# Side-chain swaps in a minibinder for a Komagataeibacter transcriptional regulator

The target is a transcriptional regulator from Komagataeibacter.

Target sequence: MKTHVLQKAVNFFGSQSGLAKAVGKKQGHVWWWLNKSTRVPVEIALRIEKATRGEISREELRPDLFDGVTVVRPTGQFVQGESGQ

Starting binder: FYDELDEAMKRAANVIDNPKGYKEILDELEKILEEYEDEELLKYGRRFIRIARRIAREKLKENPDKKKIRRLKRRLDRVMDKFLDAVDALNN

This is the structural model for those sequences.
């Protein structure tokens, strides 16, 4: 997980508490994800994407899971259908 | 009431990055967890402590195995999610 992406989510919701409410968790989970975790759970990544209306995508939050499932979005969207390079 | 647990959990989590003094920090967390007499909390809290101790011990070796540390951190993430859910359940 990339720490700066989750920091964007905190900024989007205004606070760690705001992010926690948006994904149905409490502040302890957000603190763990921001400060110590290597990744957010996949369902949390999906909730963030939905709550931000795509401003912060599941591919940005979990590139390890979504580079191999769909077209890679961290460097480009469905342009050319690139494999997970 | 829960402020003591929250602070102990944060100190224990910091062991992952700064392992010096890990024994005292993790022992403190375990003592606090035992005071709650909650089976789920103690189950996942002890799993967290066990994995965090392994990470700390590995990091303090002369030749730390970075692949082992990475695998242990992934296991710790999964356990921590359940541990935090158990903590949240104390507040229902």
């Amino acid at each position: 997980m990339k720490t700066h992406v989750l920091q964007k989510a905190v900024n989007f919701f205004g606070s760690q508490s705001g992010l926690a409410k948006a994904v149905g968790k409490k502040q302890g989970h957000v603190w763990w994800w921001l400060n110590k975790s290597t990744r957010v759970p996949v369902e949390i990544a999906l909730r963030i994407e939905k709550a931000t209306r795509g401003e912060i995508s599941r591919e940005e939050l979990r590139p390890d899971l979504f580079d191999g499932v769909t077209v890679v979005r961290p460097t480009g969207q469905f342009v050319q259908g690139e494999s997970g390079q | 009431f829960y402020d003591e647990l929250d602070e102990a959990m944060k100190r224990a989590a910091n062991v992952i990055d700064n392992p010096k003094g890990y024994k005292e920090i993790l022992d403190e967390l375990e003592k606090i967890l035992e005071e709650y007499e909650d089976e789920e909390l103690l189950k996942y809290g002890r799993r967290f402590i066990r994995i965090a101790r392994r990470i700390a011990r590995e990091k303090l070796k002369e030749n730390p195995d970075k692949k082992k540390i990475r695998r242990l951190k992934r296991r710790l993430d999964r356990v921590m999610d359940k541990f935090l859910d158990a903590v949240d359940a104390l507040n229902n």

Every structure here is a computed model, and every binding outcome is a prediction rather than a measurement.

## Step 1: Y2F, E35Q and D81E

Once Y2F, E35Q and D81E are made, the binder is predicted to grip the target more tightly than the starting design does. On binder helix 4, Asp81 only grazes the target's Lys25, His29 and Pro41. Glu81, one carbon longer, hydrogen-bonds to target His29 and Trp33 and rests against Pro41.

Binder positions 2 and 35 make no lasting target contact, so the extra reach is a plausible explanation, though it is not tested alone. All three swaps enter the running best.

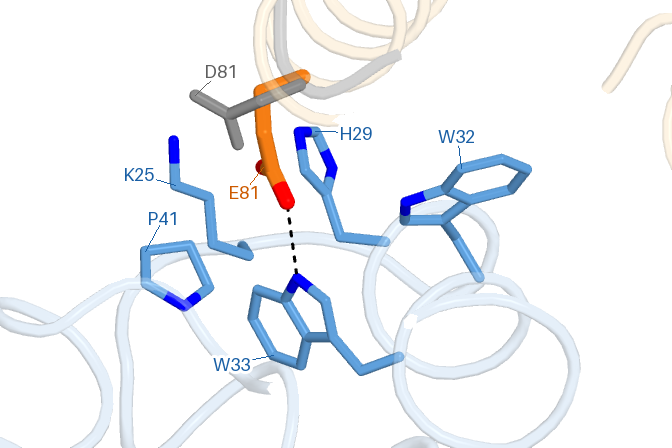
D81E beside target Lys25, His29, Trp32, Trp33 and Pro41, with the old side chain gray, the new one orange and target residues blue. In every panel, a dashed line is a polar contact in that particular model; the description keeps to bonds found in a majority of the models.

## Step 2: K10N, F48W and L84F

The K10N, F48W and L84F variant is dropped, with far worse predicted binding. In the running best, Lys10 on helix 1 lies against target Trp31, Phe48 on helix 3 meets target Trp32, and Leu84 on helix 4 covers target Gly28, His29 and Trp32. The variant has no reliable placement on the target, so crowding by the larger rings is only a guess.

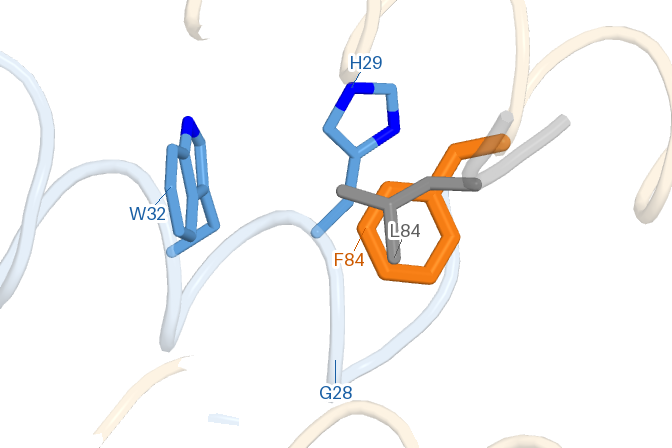
L84F with target Gly28, His29 and Trp32.

## Step 3: D77I and D85E

When D77I and D85E are introduced, the modeled complex is far weaker. On helix 4, Asp77 hydrogen-bonds to target Trp32, while Asp85 forms a salt bridge with target Lys25 and a hydrogen bond with His29. Isoleucine's side chain cannot hydrogen-bond, and glutamate may overshoot, but the new contacts are too uncertain to read.

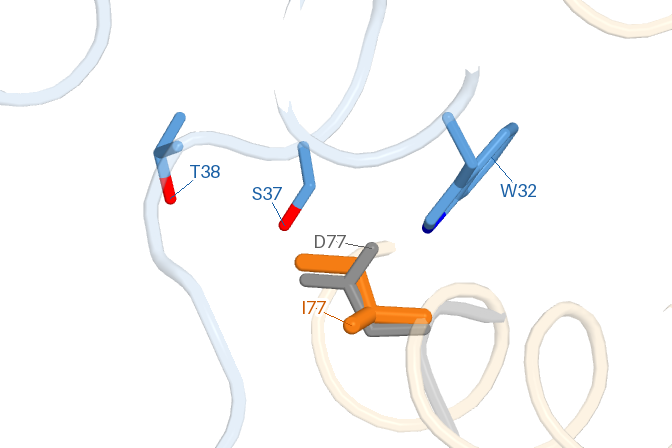
D77I laid onto the earlier pose, with target Trp32, Ser37 and Thr38.

## Step 4: F1S

Introducing F1S raises the binder's predicted affinity, and the swap is kept. Neither phenylalanine nor serine at this loop position stays in touch with the target, so the contacts do not explain the gain.

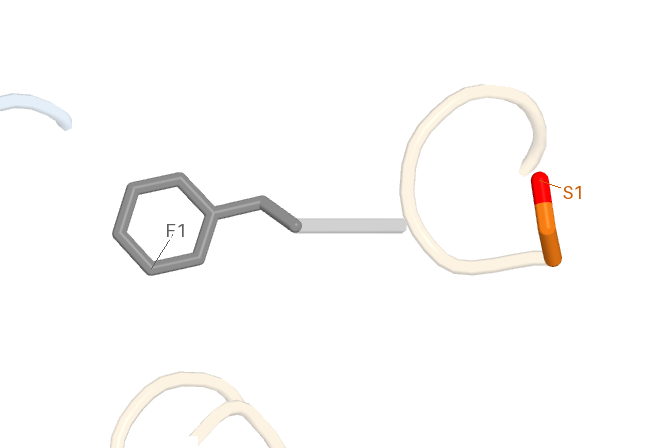
F1S, with the old binder laid onto the new pose and no target residue near enough to draw.

## Step 5: R74L

R74L is predicted to be strongly affinity-lowering and is left behind. Arg74 on helix 4 sits near target Arg39, so removing a positive charge looks attractive. Yet the binder shifts, with Leu74 settling against target Val42 and Leu65.

Binder Lys10 loses target Trp31, and binder Ala13 loses both Trp31 and Trp32. New contacts with target Lys36 and Ser37 apparently fail to compensate.

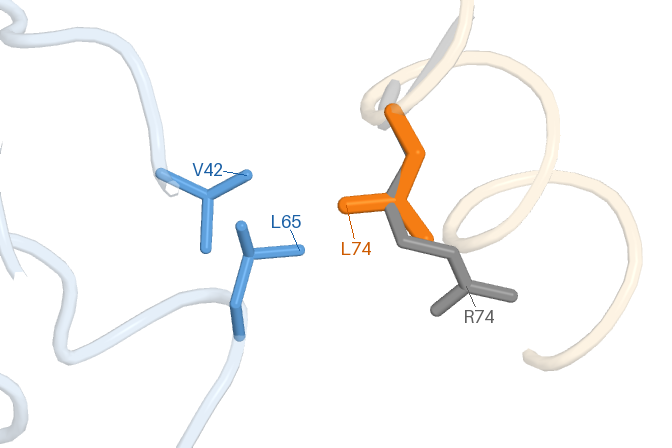
R74L with target Val42 and Leu65, the old binder laid onto the new pose.

## Step 6: D77Y, L84P and D88E

For D77Y, L84P and D88E, the computed verdict is a severely impaired binder. The swaps replace Asp77, bonded to target Trp32 and Ser37, the well-packed Leu84, and Asp88, which touches target Lys26 and bonds to His29. No dependable pose emerges. Proline may distort helix 4, although its effect is not isolated.

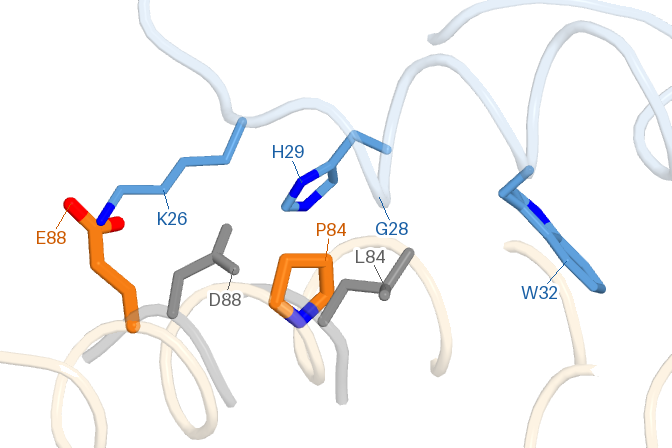
L84P and D88E laid onto the earlier pose, with target Lys26, Gly28, His29 and Trp32.

## Step 7: L84S

With L84S, the binder is expected to hold the target far more loosely than the running best does. Leucine offers a broad nonpolar surface to target Gly28, His29 and Trp32, and with small, polar serine the binder finds no convincing fit. This lone swap suggests that Leu84 is an anchor.

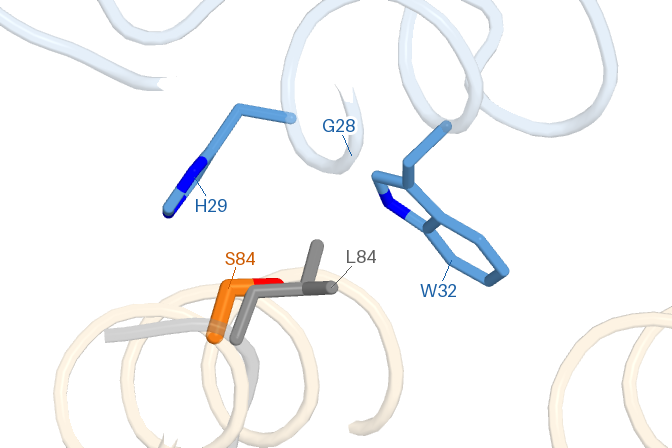
L84S laid onto the earlier pose, with target Gly28, His29 and Trp32.

## Step 8: D77E, M80F and E81K

The D77E, M80F and E81K variant is discarded, as it is predicted to bind far worse. Binder Asp77 and Met80 both meet target Trp32, and both grow larger. Glu81 accepts a hydrogen bond from target Trp33, which lysine's side chain cannot do. Any of these could matter, and the variant's placement is unresolved.

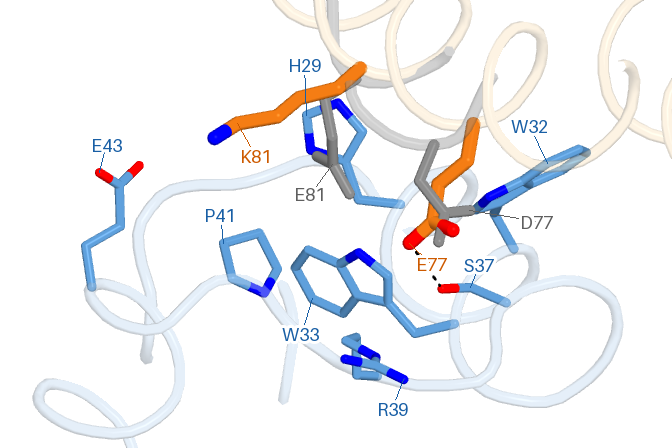
E81K and D77E with target His29, Trp32, Trp33, Ser37, Arg39, Pro41 and Glu43.

## Step 9: N14L and D77Y

When N14L and D77Y go in, the predicted complex is weaker. On helix 1, Asn14 hydrogen-bonds to target Lys36, whereas Leu14 leans on target Trp31. Tyr77 lies against target Trp32, Lys36 and Ser37 without aspartate's hydrogen bonds, and binder Asp85 loses its bond to target His29. Despite new contacts elsewhere, exchanging these polar links for packing seems a poor trade.

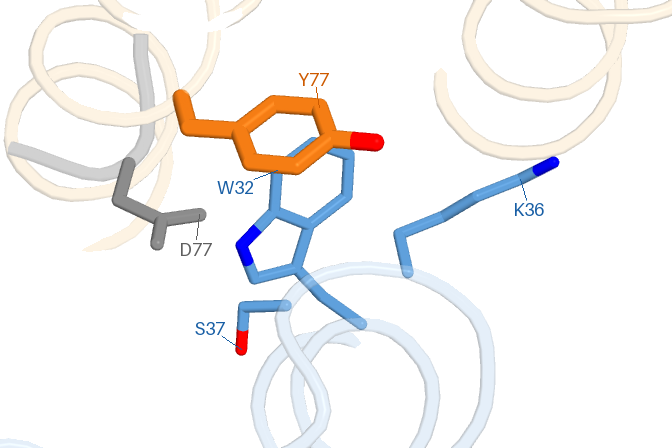
D77Y with target Trp32, Lys36 and Ser37.

## Step 10: D77S, E81K and D88P

Introducing D77S, E81K and D88P sharply lowers computed affinity. Helix 4 loses acidic side chains that bond to target His29, Trp32, Trp33 and Ser37, and no trustworthy pose remains. A more positive helix probably suits this lysine-rich site poorly, and proline may disturb the backbone too.

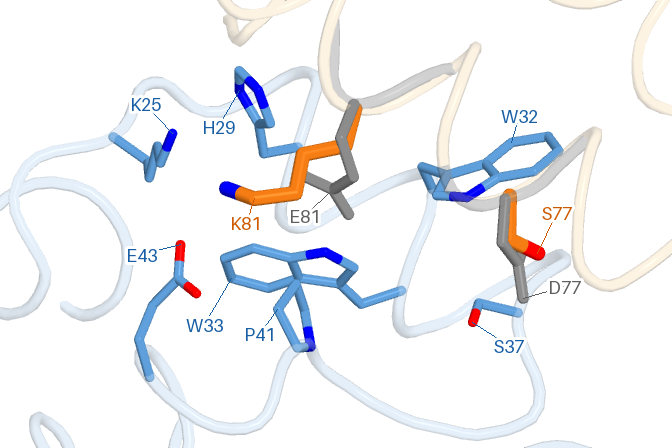
E81K and D77S laid onto the earlier pose, with target Lys25, His29, Trp32, Trp33, Ser37, Pro41 and Glu43.

## Step 11: A13V

A13V comes out as affinity-lowering in the prediction. On helix 1, valine touches target Trp31, Trp32 and Lys36, just as alanine does. However, binder Asp77 moves its hydrogen bonds to target Thr38, and binder Leu84 loses target Gly28. The added bulk may nudge the two proteins out of their close fit.

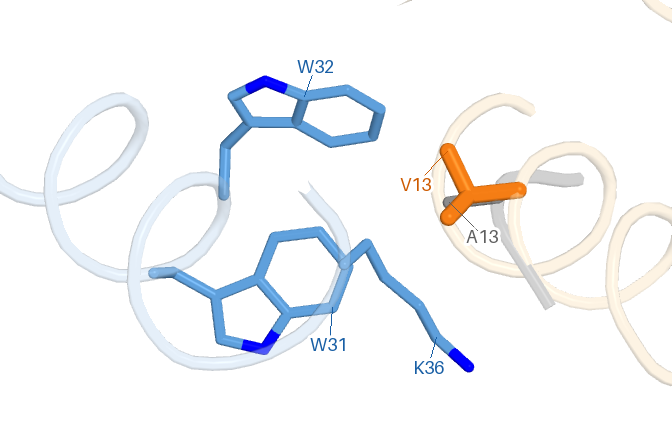
A13V with target Trp31, Trp32 and Lys36.

## Step 12: L76I, D88N and N92D

The predicted verdict on L76I, D88N and N92D is an impaired binder. Position 76 only brushes target Trp32 either way. Asn88 keeps the contacts with target Lys26 and His29 but lacks the negative charge, while Asp92, at the binder's tail, loses asparagine's hydrogen bond to Lys26. A looser hold around that lysine could explain the result.

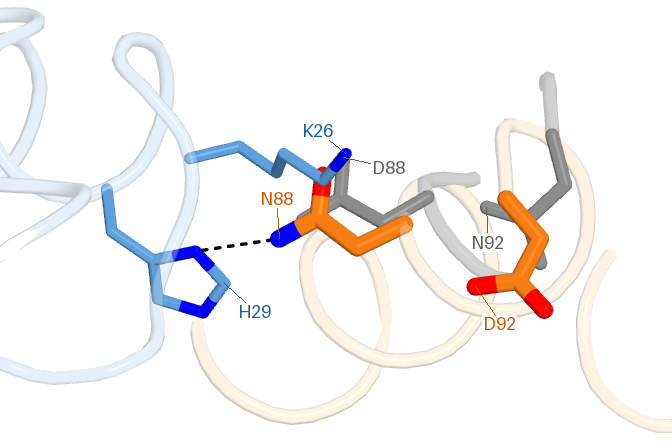
D88N and N92D with target Lys26 and His29.

## Step 13: D77E, E81W and D88E

Once D77E, E81W and D88E are made, the modeled grip is far looser than that of the running best. Tryptophan puts a bulky ring where Glu81 bonds to target Trp33, and the other swaps lengthen acids that already reach their partners. A poor fit is plausible, but there is no credible pose to confirm it.

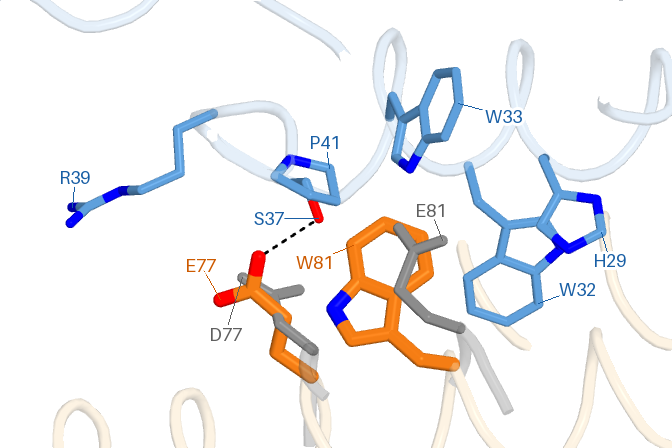
E81W and D77E with target His29, Trp32, Trp33, Ser37, Arg39 and Pro41.

## Step 14: A52L and R74L

The A52L and R74L variant is a keeper, predicted to bind better. Where Arg74 faces a like charge, Leu74 nestles against target Thr38 and Arg39. Binder Asp77 trades its bonds to target Trp32 and Ser37 for one to the Thr38 backbone, although binder Arg70 now approaches target Arg39.

R74L alone fares badly on the same background in step 5, so A52L changes the result. Leu52, on helix 3, has no steady target contact and may act through the binder's internal packing.

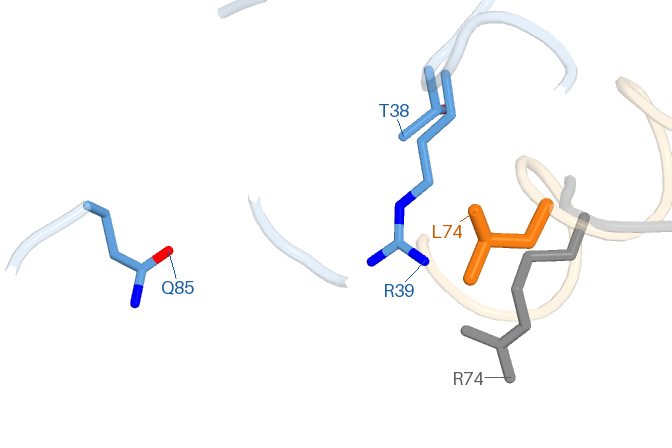
R74L with target Thr38, Arg39 and Gln85.

## Step 15: L74N and L76V

With L74N and L76V introduced, the computed complex is weaker. Val76 still meets target Trp32, but Asn74 gives up leucine's packing and only skims target Arg39. Binder Asp77 slips from target Thr38 back to Trp32 and Ser37. Reduced contact with the target's loop is a likely cause.

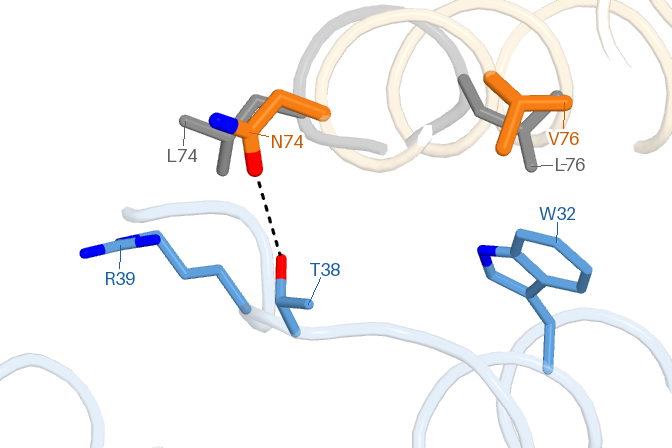
L74N and L76V with target Trp32, Thr38 and Arg39.

## Step 16: K10M, A13L and E81D

Introducing K10M, A13L and E81D greatly lowers expected affinity. Binder Lys10 and Ala13 both sit against target Trp31, and Glu81 reaches target Trp33. The variant cannot be placed with any certainty, but crowding at 13 and lost reach at 81 would agree with steps 11 and 1.

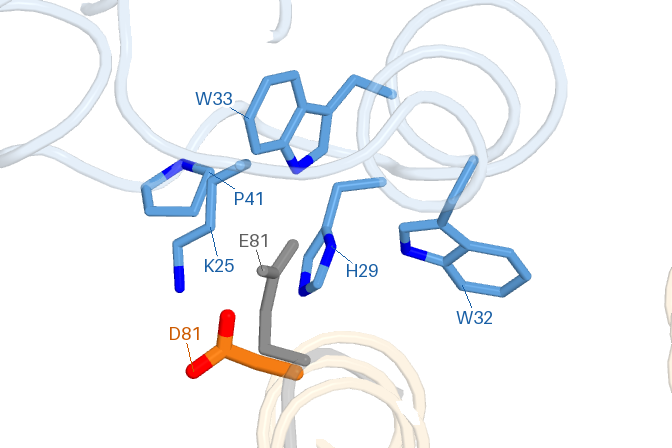
E81D laid onto the earlier pose, with target Lys25, His29, Trp32, Trp33 and Pro41.

## Step 17: E7R, F48A and K66E

The E7R, F48A and K66E variant is predicted to be affinity-enhancing and becomes the running best. Ala48 gives up phenylalanine's contact with target Trp32, while binder positions 7 and 66 have no lasting target contact before or after. Phe48 appears dispensable here, but the contacts do not account for the improvement.

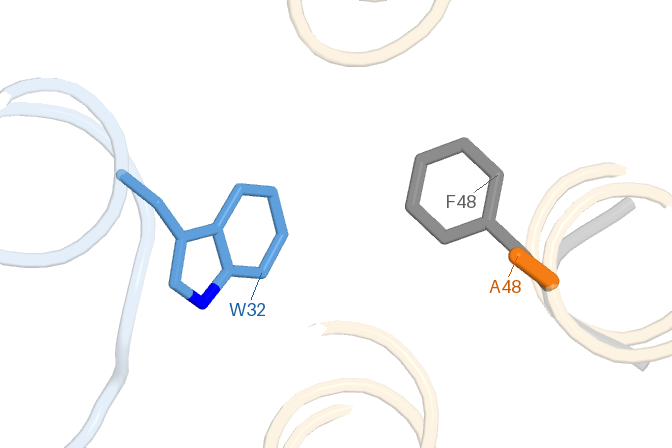
F48A with target Trp32.

## Step 18: N14Y, I16R and D17W

For N14Y, I16R and D17W, the modeled verdict is a badly impaired binder. All three original helix 1 residues engage target Lys36: Asn14 by a hydrogen bond, Asp17 by a salt bridge, and Ile16 by packing that extends to target Trp32.

Tyr14 loses contact, and Trp17 merely grazes target Asn35 and Lys36. Arg16 touches Lys36 and bonds to its backbone, but that probably cannot replace the lost pairings.

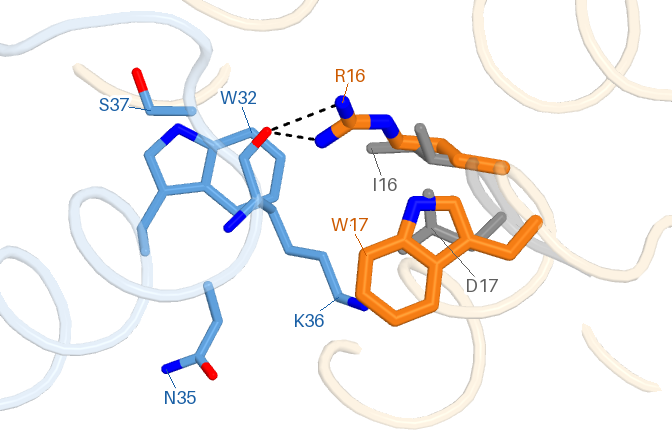
I16R and D17W with target Trp32, Asn35, Lys36 and Ser37.

## The resulting design

The overall best comes from step 17 and carries F1S, Y2F, E7R, E35Q, F48A, A52L, K66E, R74L and D81E. It is predicted to bind far better than the start, with a confidently modeled interface.

Final binder: SFDELDRAMKRAANVIDNPKGYKEILDELEKILEQYEDEELLKYGRRAIRILRRIAREKLKENPDEKKIRRLKLRLDRVMEKFLDAVDALNN

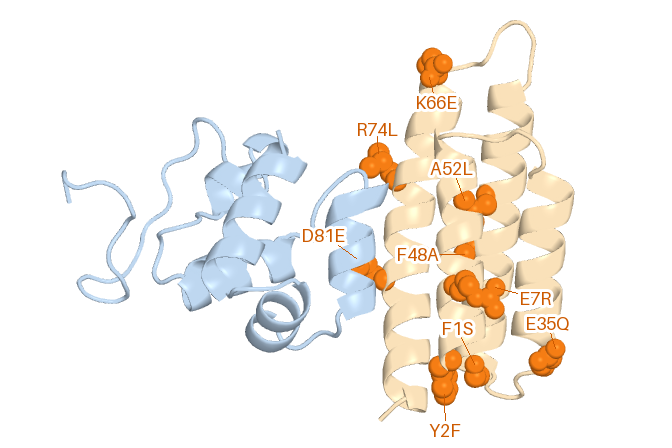
The whole final complex, with the target pale blue, the binder pale orange and side chains that differ from the start as orange spheres.

## What this target wants from a binder

The predictions favor a nonpolar patch on helix 4, with Leu76, Met80 and Leu84 against target Trp32. Leu84 has the clearest support from a single swap. Around that patch they favor acids of suitable length: Asp77 at the target's Ser37 to Arg39 loop, Glu81 reaching target Trp33, and Asp85 and Asp88 by target Lys25, Lys26 and His29. Leucine at 74 is favored when Leu52 accompanies it.

On helix 1, they favor Lys10 and a small Ala13 against target Trp31, with Asn14, Ile16 and Asp17 around target Lys36.

They argue against serine at 84, extra bulk at 13 and R74L alone. With less certainty, because those swaps come in groups, they also disfavor proline in helix 4, replacing its interface acids, and exchanging the partners of target Lys36 for bulky residues.